The target is the UPF0102 protein ENR17_00985 from Bacteroidota.

Target sequence: MPSNLETGKQGEQIATEFLEAKGWRIAERNWRAGRGEIDLIAWAEERLLVFVEVKTRAGDGFGGPEEAVDARKQDIMARTAGAYMEHIGYDWEIRFDIVAVLLKGDKVLEIRHVEDAFFPM

Starting minibinder sequence: MDEEEEYKKEIRRELRKLSVKLKNFMDRPDDDLDELIDEVEEFFENGPPEHREIFREFERELREQQKRGSSREELVEFLLDLLKIFRYLVQ

The predicted pose of the binder on its target:
């Protein structure tokens, strides 16, 4: 069972398993370019590449603003996503999603998947 | 899904892709902007007829900026602003 020292990695692993259960294929975890990092990069379909921000919260509910990705983070993710697309030679559909994981201790209380969560411009 | 909704979805898809490519371009100082400018212009050439005159005006302004020797950063910001305006127009 995961320890408290693994809480951040626990959230990411939970998100990975959640997306894989939907039939998505995880291409990268914690992919870095320049100053940016993307938590998960996944194929939702053959020509739909999704860049995923994982939000892990301990407590008894999701809240409003903490589930958002602020404009600076969106800009960094967009630049990093562009670097990844060039890295693999991909020039088709992309999307930016949020997967929010609510934990209470070791127990997963809720997973929320927000598809097309933001449009970085 | 009707044809207008599918068209808007396709437009959003292309706008997202182009904006990401322009943002990534800022981090690659050795890359030539000309190909990316061509992609943006082609996107607008194939866009809705009711917006083509506005895009012709923007193309003229882009050519004036190139003629004046605007920096690559200035040109990228101009192109990103154009994409933002278009997103607003077709939302």
């Amino acid at each position: 069972m995961p320890s408290n020292l693994e809480t951040g990695k626990q959230g990411e692993q939970i998100a990975t398993e959640f997306l894989e259960a939907k039939g998505w294929r995880i291409a990268e975890r914690n992919w870095r370019a320049g100053r940016g990092e993307i938590d998960l990069i996944a194929w939702a379909e053959e020509r739909l590449l999704v860049f995923v921000e994982v939000k892990t919260r301990a407590g008894d509910g999701f809240g409003g603003p903490e589930e958002a990705v602020d404009a600076r983070k969106q800009d960094i993710m967009a630049r990093t996503a562009g670097a990844y697309m060039e890295h693999i030679g991909y020039d088709w559909e992309i999307r930016f999603d949020i997967v929010a994981v609510l934990l209470k201790g070791d127990k997963v209380l809720e997973i929320r998947h927000v598809e097309d969560a933001f449009f970085p411009m | 899904m009707d044809e207008e909704e599918e068209y808007k979805k396709e437009i959003r898809r292309e706008l997202r892709k182009l904006s990401v490519k322009l943002k990534n371009f800022m981090d690659r100082p050795d890359d030539d902007l000309d190909e990316l400018i061509d992609e943006v212009e082609e996107f607008f050439e194939n866009g809705p007829p009711e917006h083509r005159e506005i895009f012709r005006e923007f193309e003229r302004e882009l050519r004036e900026q190139q003629k004046r020797g605007s920096s690559r950063e200035e040109l990228v910001e101009f192109l990103l602003d154009l994409l933002k305006i278009f997103r607003y127009l077709v939302q």

All structures and outcomes described here are computed predictions, and none has been measured in an experiment.

## Step 1: K17R

The starting design is the first template. Its K17, in helix 1, lies against target M85, D91 and W92, forming both a salt bridge and a backbone hydrogen bond with D91. With arginine here, the modelled interface is essentially unchanged, and the template stays. R17 keeps the salt bridge and the W92 contact but gives up M85 and the hydrogen bond, so the conserved charge may be what matters most.

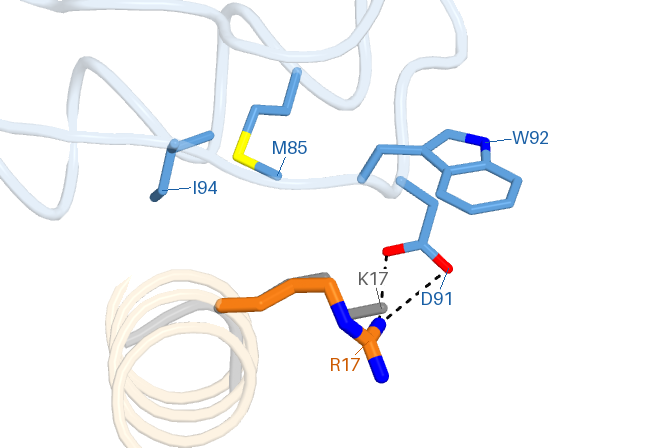
Binder K17R beside target M85, D91 and W92, with the old side chain in gray, the new one in orange and target residues in blue. Dashes in these pictures mark polar contacts in a single prediction; only those that persist from model to model count as bonds in the text.

## Step 2: R13E and L80A

Binder R13, in helix 1, forms a salt bridge with target E93, while L80, in helix 4, just grazes target M121. The modelled interface deteriorates when both are mutated, and the pair is dropped. No reliable binding arrangement emerges. A glutamate facing E93 would plausibly repel it, but shortening L80 could also loosen the binder's own packing.

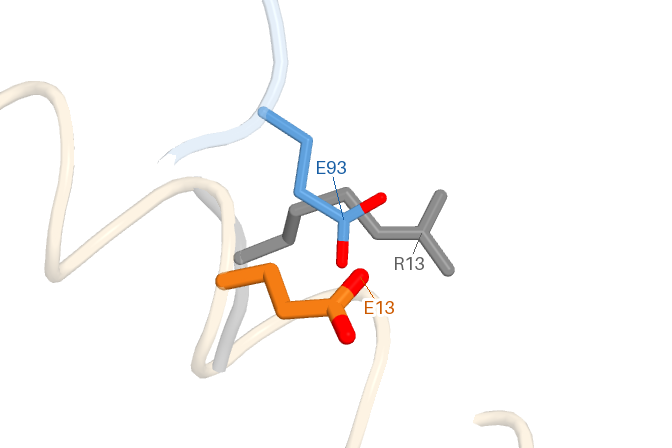
Binder R13E opposite target E93.

## Step 3: R16M and K23R

In helix 1, R16 rests on target I94, F96 and F119, hydrogen-bonds to the I94 backbone and pairs with D116. Binder K23 pairs with target D75 and touches A78 and M121. The mutations leave the modelled interface about level and are not kept. M16 loses the polar links but retains the hydrophobic ones and adds target P120, perhaps an even trade. R23 preserves the D75 bridge and hydrogen-bonds to the M121 backbone.

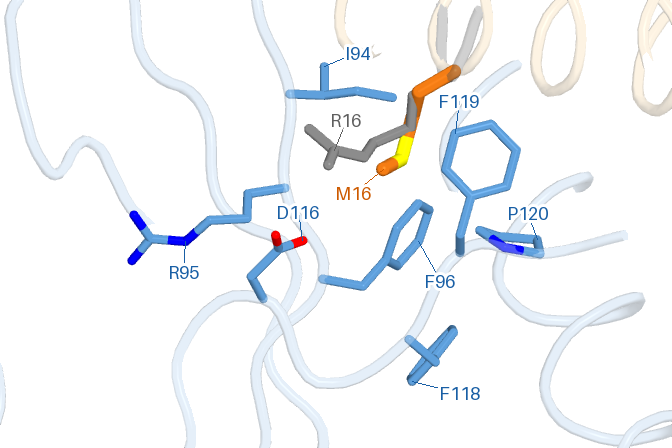
Binder R16M among target I94, F96, D116, F119 and P120.

## Step 4: V20F and K23I

Binder V20, in helix 1, sits in a hydrophobic patch made of target A78, A81, I94 and F96. One turn along, K23 reaches target D75. Here the modelled interface deteriorates, so the template is retained. The variant cannot be placed on the target with confidence. Phenylalanine may be too large for the space that valine fills, although its effect cannot be separated from that of I23.

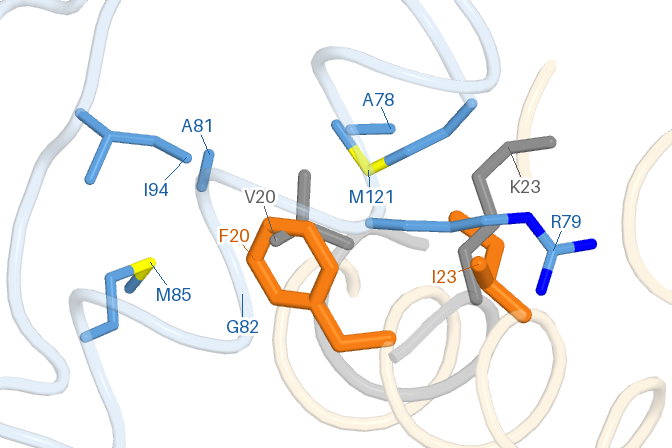
Binder V20F and K23I near target A78, A81, I94 and M121.

## Step 5: R87K

R87, in binder helix 4, leans on target F119. Lysine makes no appreciable difference to the modelled interface and is not adopted. K87 meets the same ring, which suggests that either long, basic side chain can supply this contact.

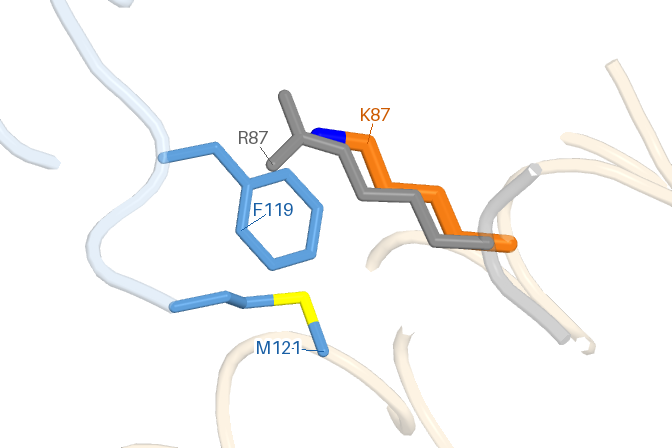
Binder R87K beside target F119 and M121.

## Step 6: K17R and R72S

Binder K17 engages target M85, D91 and W92, whereas R72, in helix 4, has no lasting contact with the target. The modelled interface holds steady, and neither mutation is carried forward. R17 now touches only D91, with its salt bridge intact, and S72 also stays clear of the target. Again the charge pair appears to be enough.

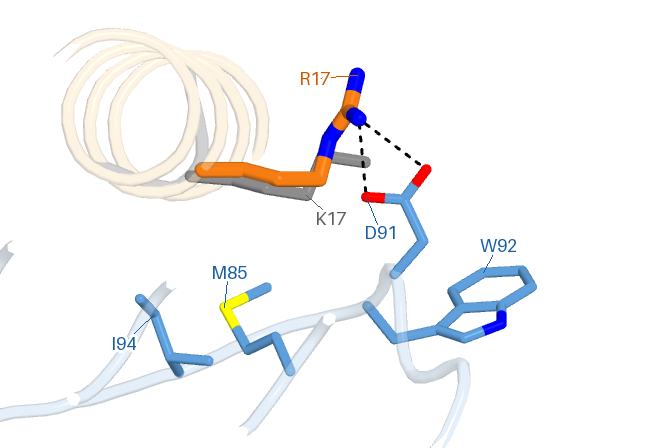
Binder K17R with target M85, D91, W92 and I94.

## Step 7: N24Y

N24, in binder helix 1, lies over target G82 and A83 and hydrogen-bonds to E86 and the A83 backbone. With tyrosine, the modelled interface improves greatly, and this variant becomes the template.

Y24 still covers G82 and A83, and it packs against E86 as well as hydrogen-bonding to it. Glycine and alanine leave a helix surface fairly open, so a broad ring probably covers this spot better than a small amide. The gain comes despite loss of the A83 hydrogen bond, the bridge from binder R13 to target E93, and the hydrogen bond from binder S19 to target P120.

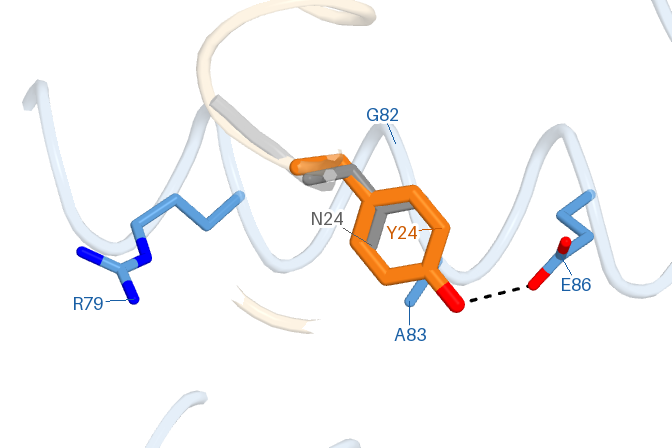
Binder N24Y over target G82, A83 and E86.

## Step 8: K17R and F25L

In the new template, K17 still meets target M85, D91 and W92, and F25, also in helix 1, makes no persistent target contact. The modelled interface neither improves nor deteriorates, so the template stands. R17 keeps the D91 bridge, and L25 remains outside the interface. Binder M26 and D27 gain packing against target R79, while binder Y24 and R28 lose polar links to target E86. These shifts may cancel.

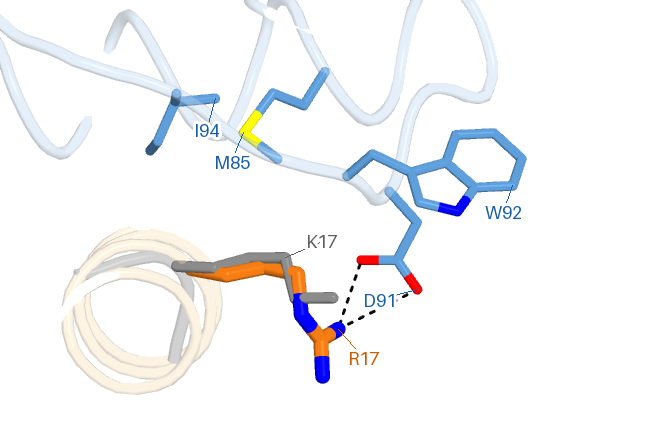
Binder K17R facing target M85, D91 and W92.

## Step 9: R16M and L83M

Binder R16 contacts target I94 and F119 and bridges to D116, while L83, in helix 4, only brushes target M121. The result is a comparable modelled interface, and the mutations are set aside. M16 lies against I94, F96 and F119, and M83 is as marginal a contact as the leucine. As in step 3, hydrophobic packing at position 16 seems able to compensate for arginine's polar bonds.

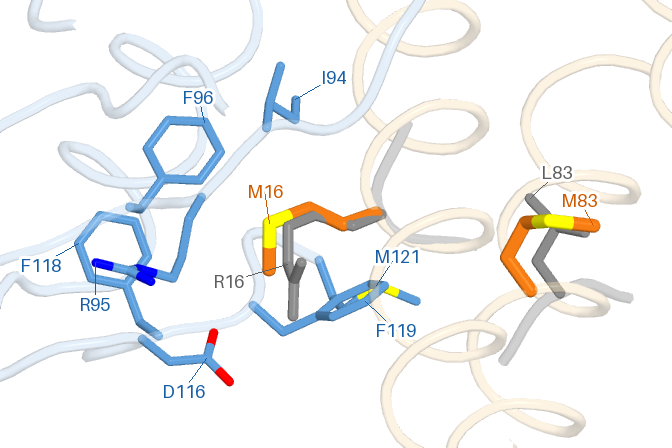
Binder R16M and L83M near target I94, F96, D116, F119 and M121.

## Step 10: K23L

Binder K23 forms a salt bridge with target D75 and rests against A78 and M121. The modelled interface improves with leucine, and K23L joins the template.

L23 itself only skims target D75, A78, R79 and P120, so its own contacts do not explain the gain. Elsewhere, binder R12 bridges to target D116, and binder S19 and L83 settle against target P120 and M121, respectively. A shorter, uncharged, helix-favoring residue may let the binder seat better. Since the D75 bridge is dispensable here, its loss alone is an unlikely explanation for step 4.

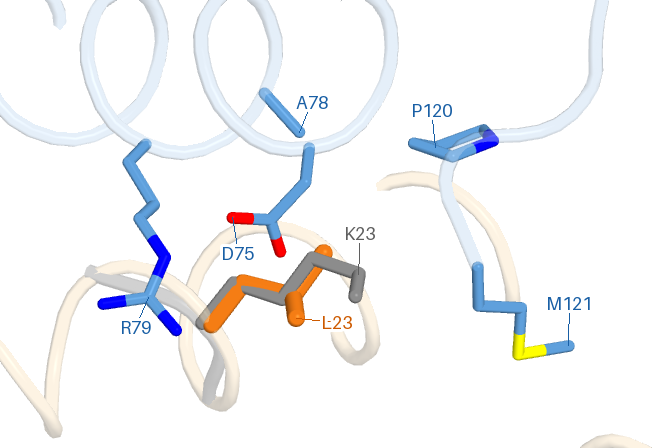
Binder K23L near target D75, A78, R79, P120 and M121.

## Step 11: V20W

Binder V20 now nestles against target I94, F96 and P120. On mutation to tryptophan, the modelled interface deteriorates sharply, and valine stays. There is no dependable complex from which to read new contacts. Taken with step 4, the result suggests that an aromatic side chain overfills this site and keeps helix 1 from lying against the target.

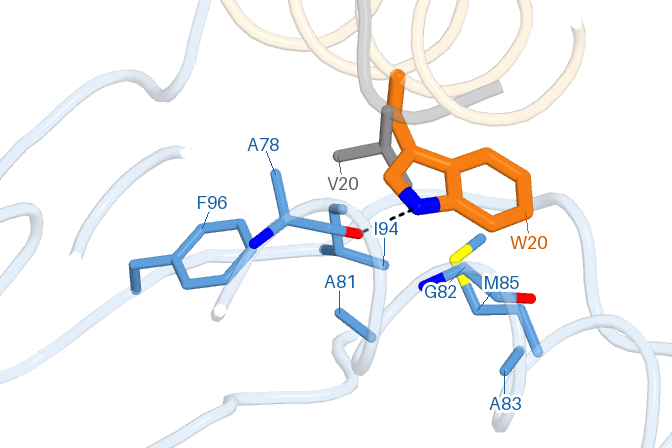
Binder V20W among target A78, A81, M85, I94 and F96.

## Step 12: L15A

L15, in binder helix 1, presses against target F119. Cutting it back to alanine makes the modelled interface deteriorate severely, and the mutation is rejected. A15 hardly reaches the ring. Binder R12 also loses target D116 and F119, and binder R16 loses target P120. Leucine probably helps hold this target loop where neighboring binder residues can engage it.

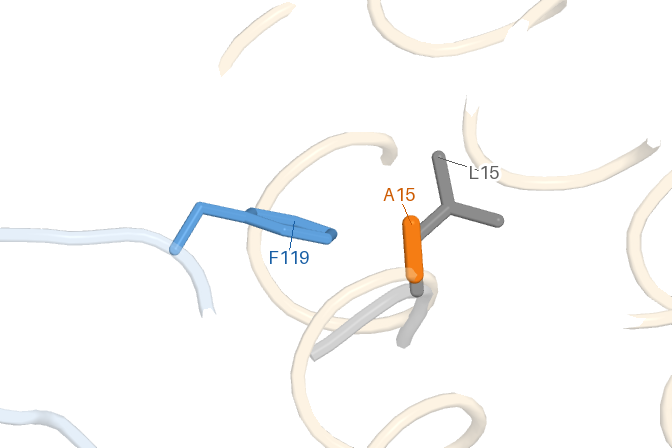
Binder L15A next to target F119.

## Step 13: R13K and R28K

Binder R13 packs and pairs with target E93, and R28, in the loop after helix 1, pairs with target E86. With lysine at both positions the modelled interface improves, and both mutations enter the template. K13 and K28 make the same contacts as the arginines, which leaves the gain unexplained. Neither mutation is tested alone, so neither can take the credit.

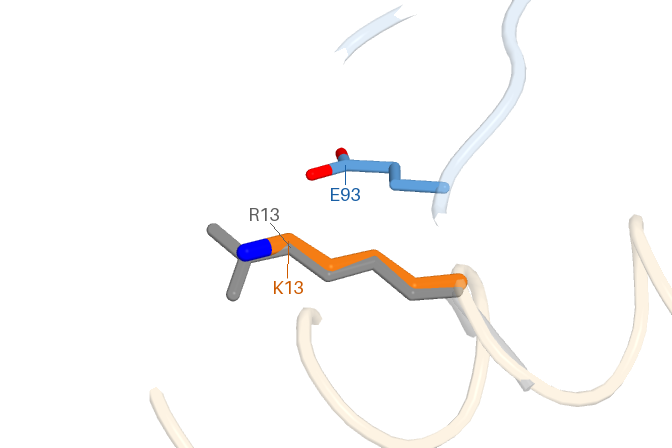
Binder R13K opposite target E93.

## Step 14: R12K

R12, in binder helix 1, bridges to target D116 and lies against F119. The modelled interface is much the same with lysine, and the template keeps arginine. K12 retains F119 but loses the salt bridge, which suggests that this charge pair contributes little by itself.

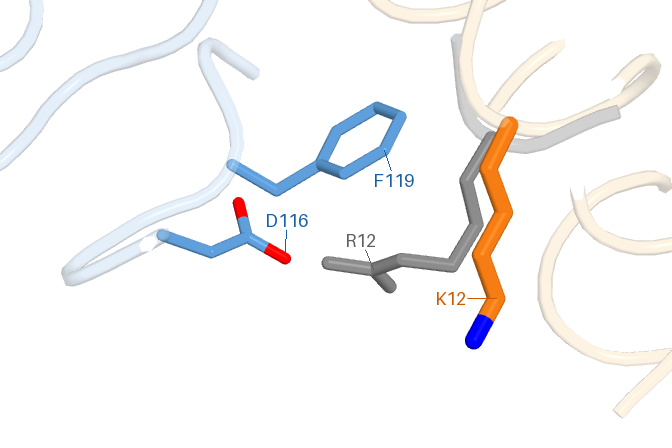
Binder R12K beside target D116 and F119.

## Step 15: L15A and K84G

Binder L15 contacts target F119, and K84, in helix 4, contacts target M121. Shortening both causes the modelled interface to deteriorate, and the pair is discarded. A15 still reaches F119, but G84 scarcely meets M121. Binder R12 loses its bridge to target D116, and binder R16 and S19 lose target P120. Reduced support for the target loop is a likely cause, and glycine may also destabilize helix 4.

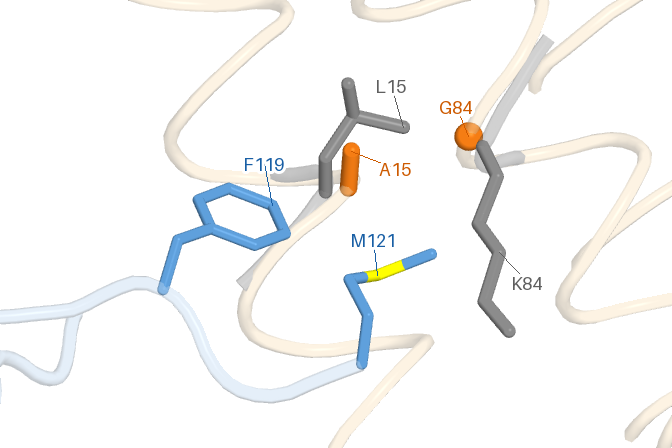
Binder L15A and K84G with target F119 and M121.

## Step 16: L15A

Binder L15, which lies on target F119, is now mutated alone in the current template. The modelled interface deteriorates, though less steeply than in step 12, and leucine is retained. A15 keeps contact with F119, but binder R12 loses that ring, and binder R16 and S19 part from target P120. L15A is thus harmful without K84G and could account for step 15.

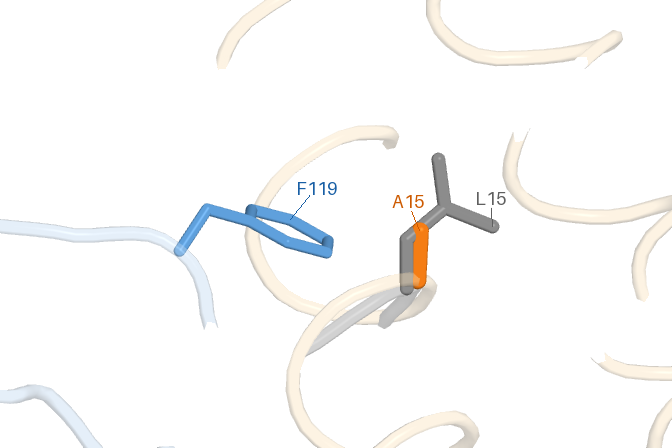
Binder L15A facing target F119.

## Step 17: R12K and R87K

Binder R12 and R87 both flank target F119, with the former also bridging to target D116 and the latter touching target M121. No clear change in the modelled interface follows, and the template stays. K12 loses the bridge and most of its F119 contact, while K87 keeps both partners. The tolerance seen for each single mutation extends to the pair.

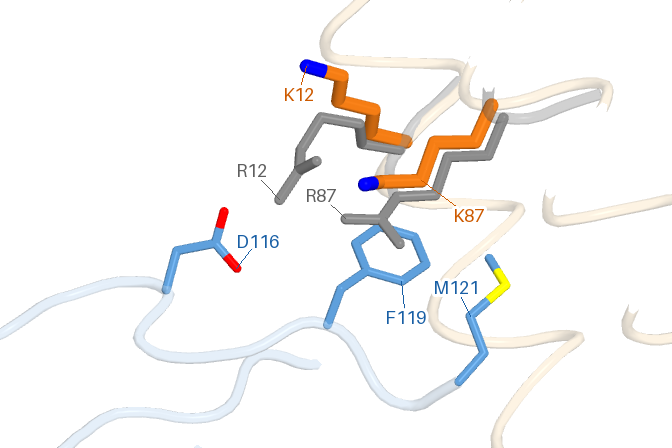
Binder R12K and R87K around target D116, F119 and M121.

## Step 18: M26K

M26, late in binder helix 1, rests against target R79. The modelled interface stays about even with lysine, which is not adopted. K26 still packs there, although it brings a positive charge close to the arginine. New contacts from binder R16 to target F96 and from binder L23 to target P120 may offset any repulsion.

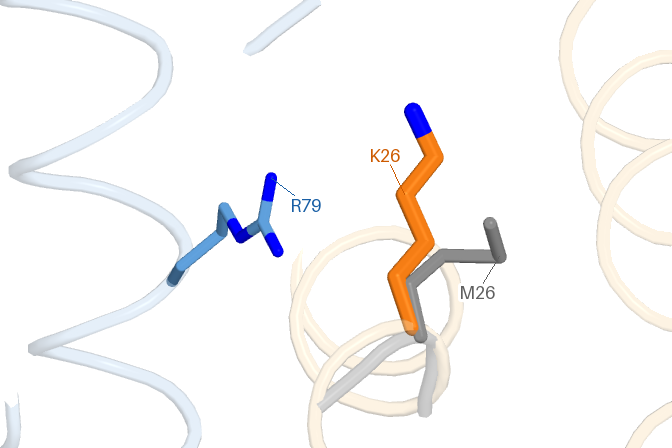
Binder M26K beside target R79.

## Step 19: K17R

Binder K17 still touches target M85 and W92 and holds D91 through a salt bridge and a backbone hydrogen bond. Arginine leaves the modelled interface effectively as it is, so lysine remains. R17 keeps W92 and the D91 bridge while losing M85 and the hydrogen bond, again consistent with charge being the main requirement.

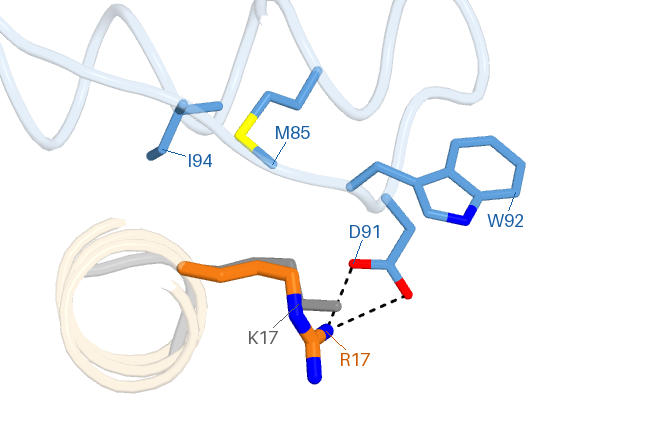
Binder K17R near target M85, D91, W92 and I94.

## The final design

The best design is the template from step 13, carrying R13K, K23L, N24Y and R28K. Its modelled interface is greatly improved over the start and is predicted with confidence.

Final sequence: MDEEEEYKKEIRKELRKLSVKLLYFMDKPDDDLDELIDEVEEFFENGPPEHREIFREFERELREQQKRGSSREELVEFLLDLLKIFRYLVQ

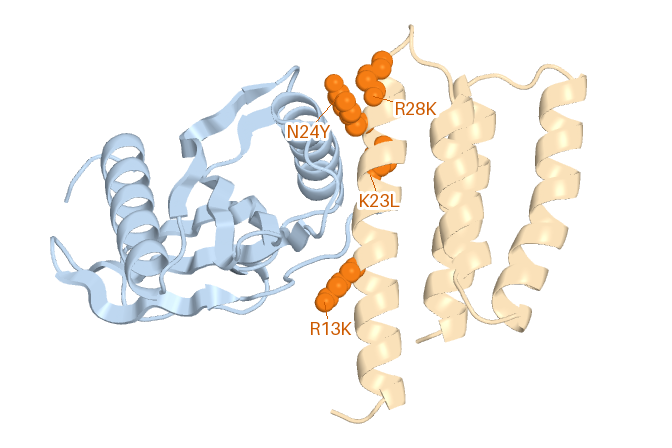
The final complex, with the target in pale blue, the binder in pale orange and side chains that differ from the start as orange spheres.

## What this target wants from a binder

The predictions favor an interface carried by binder helix 1. Position 24 gives the largest gain, with a tyrosine that covers target G82 and A83 and hydrogen-bonds to E86. Position 20 suits a compact hydrophobic residue, valine here, against target A78, A81, I94 and F96. Position 15 appears to need leucine's bulk against target F119, and at position 23 leucine is preferred to lysine despite the lost salt bridge. From helix 4, binder L83, K84 and R87 add packing around target F119 and M121.

Around this center, the favored design places basic residues at positions 13, 17 and 28, facing target E93, D91 and E86, respectively, and binder K21 also pairs with D91. Lysines at 13 and 28 are favored as a pair. Lysine and arginine serve about equally at binder positions 12, 17 and 87, and position 16 appears to tolerate methionine.

The predictions argue against alanine at binder position 15 and large aromatic residues at position 20. An acidic residue opposite target E93 also looks unfavorable, although that evidence comes only from a double mutation.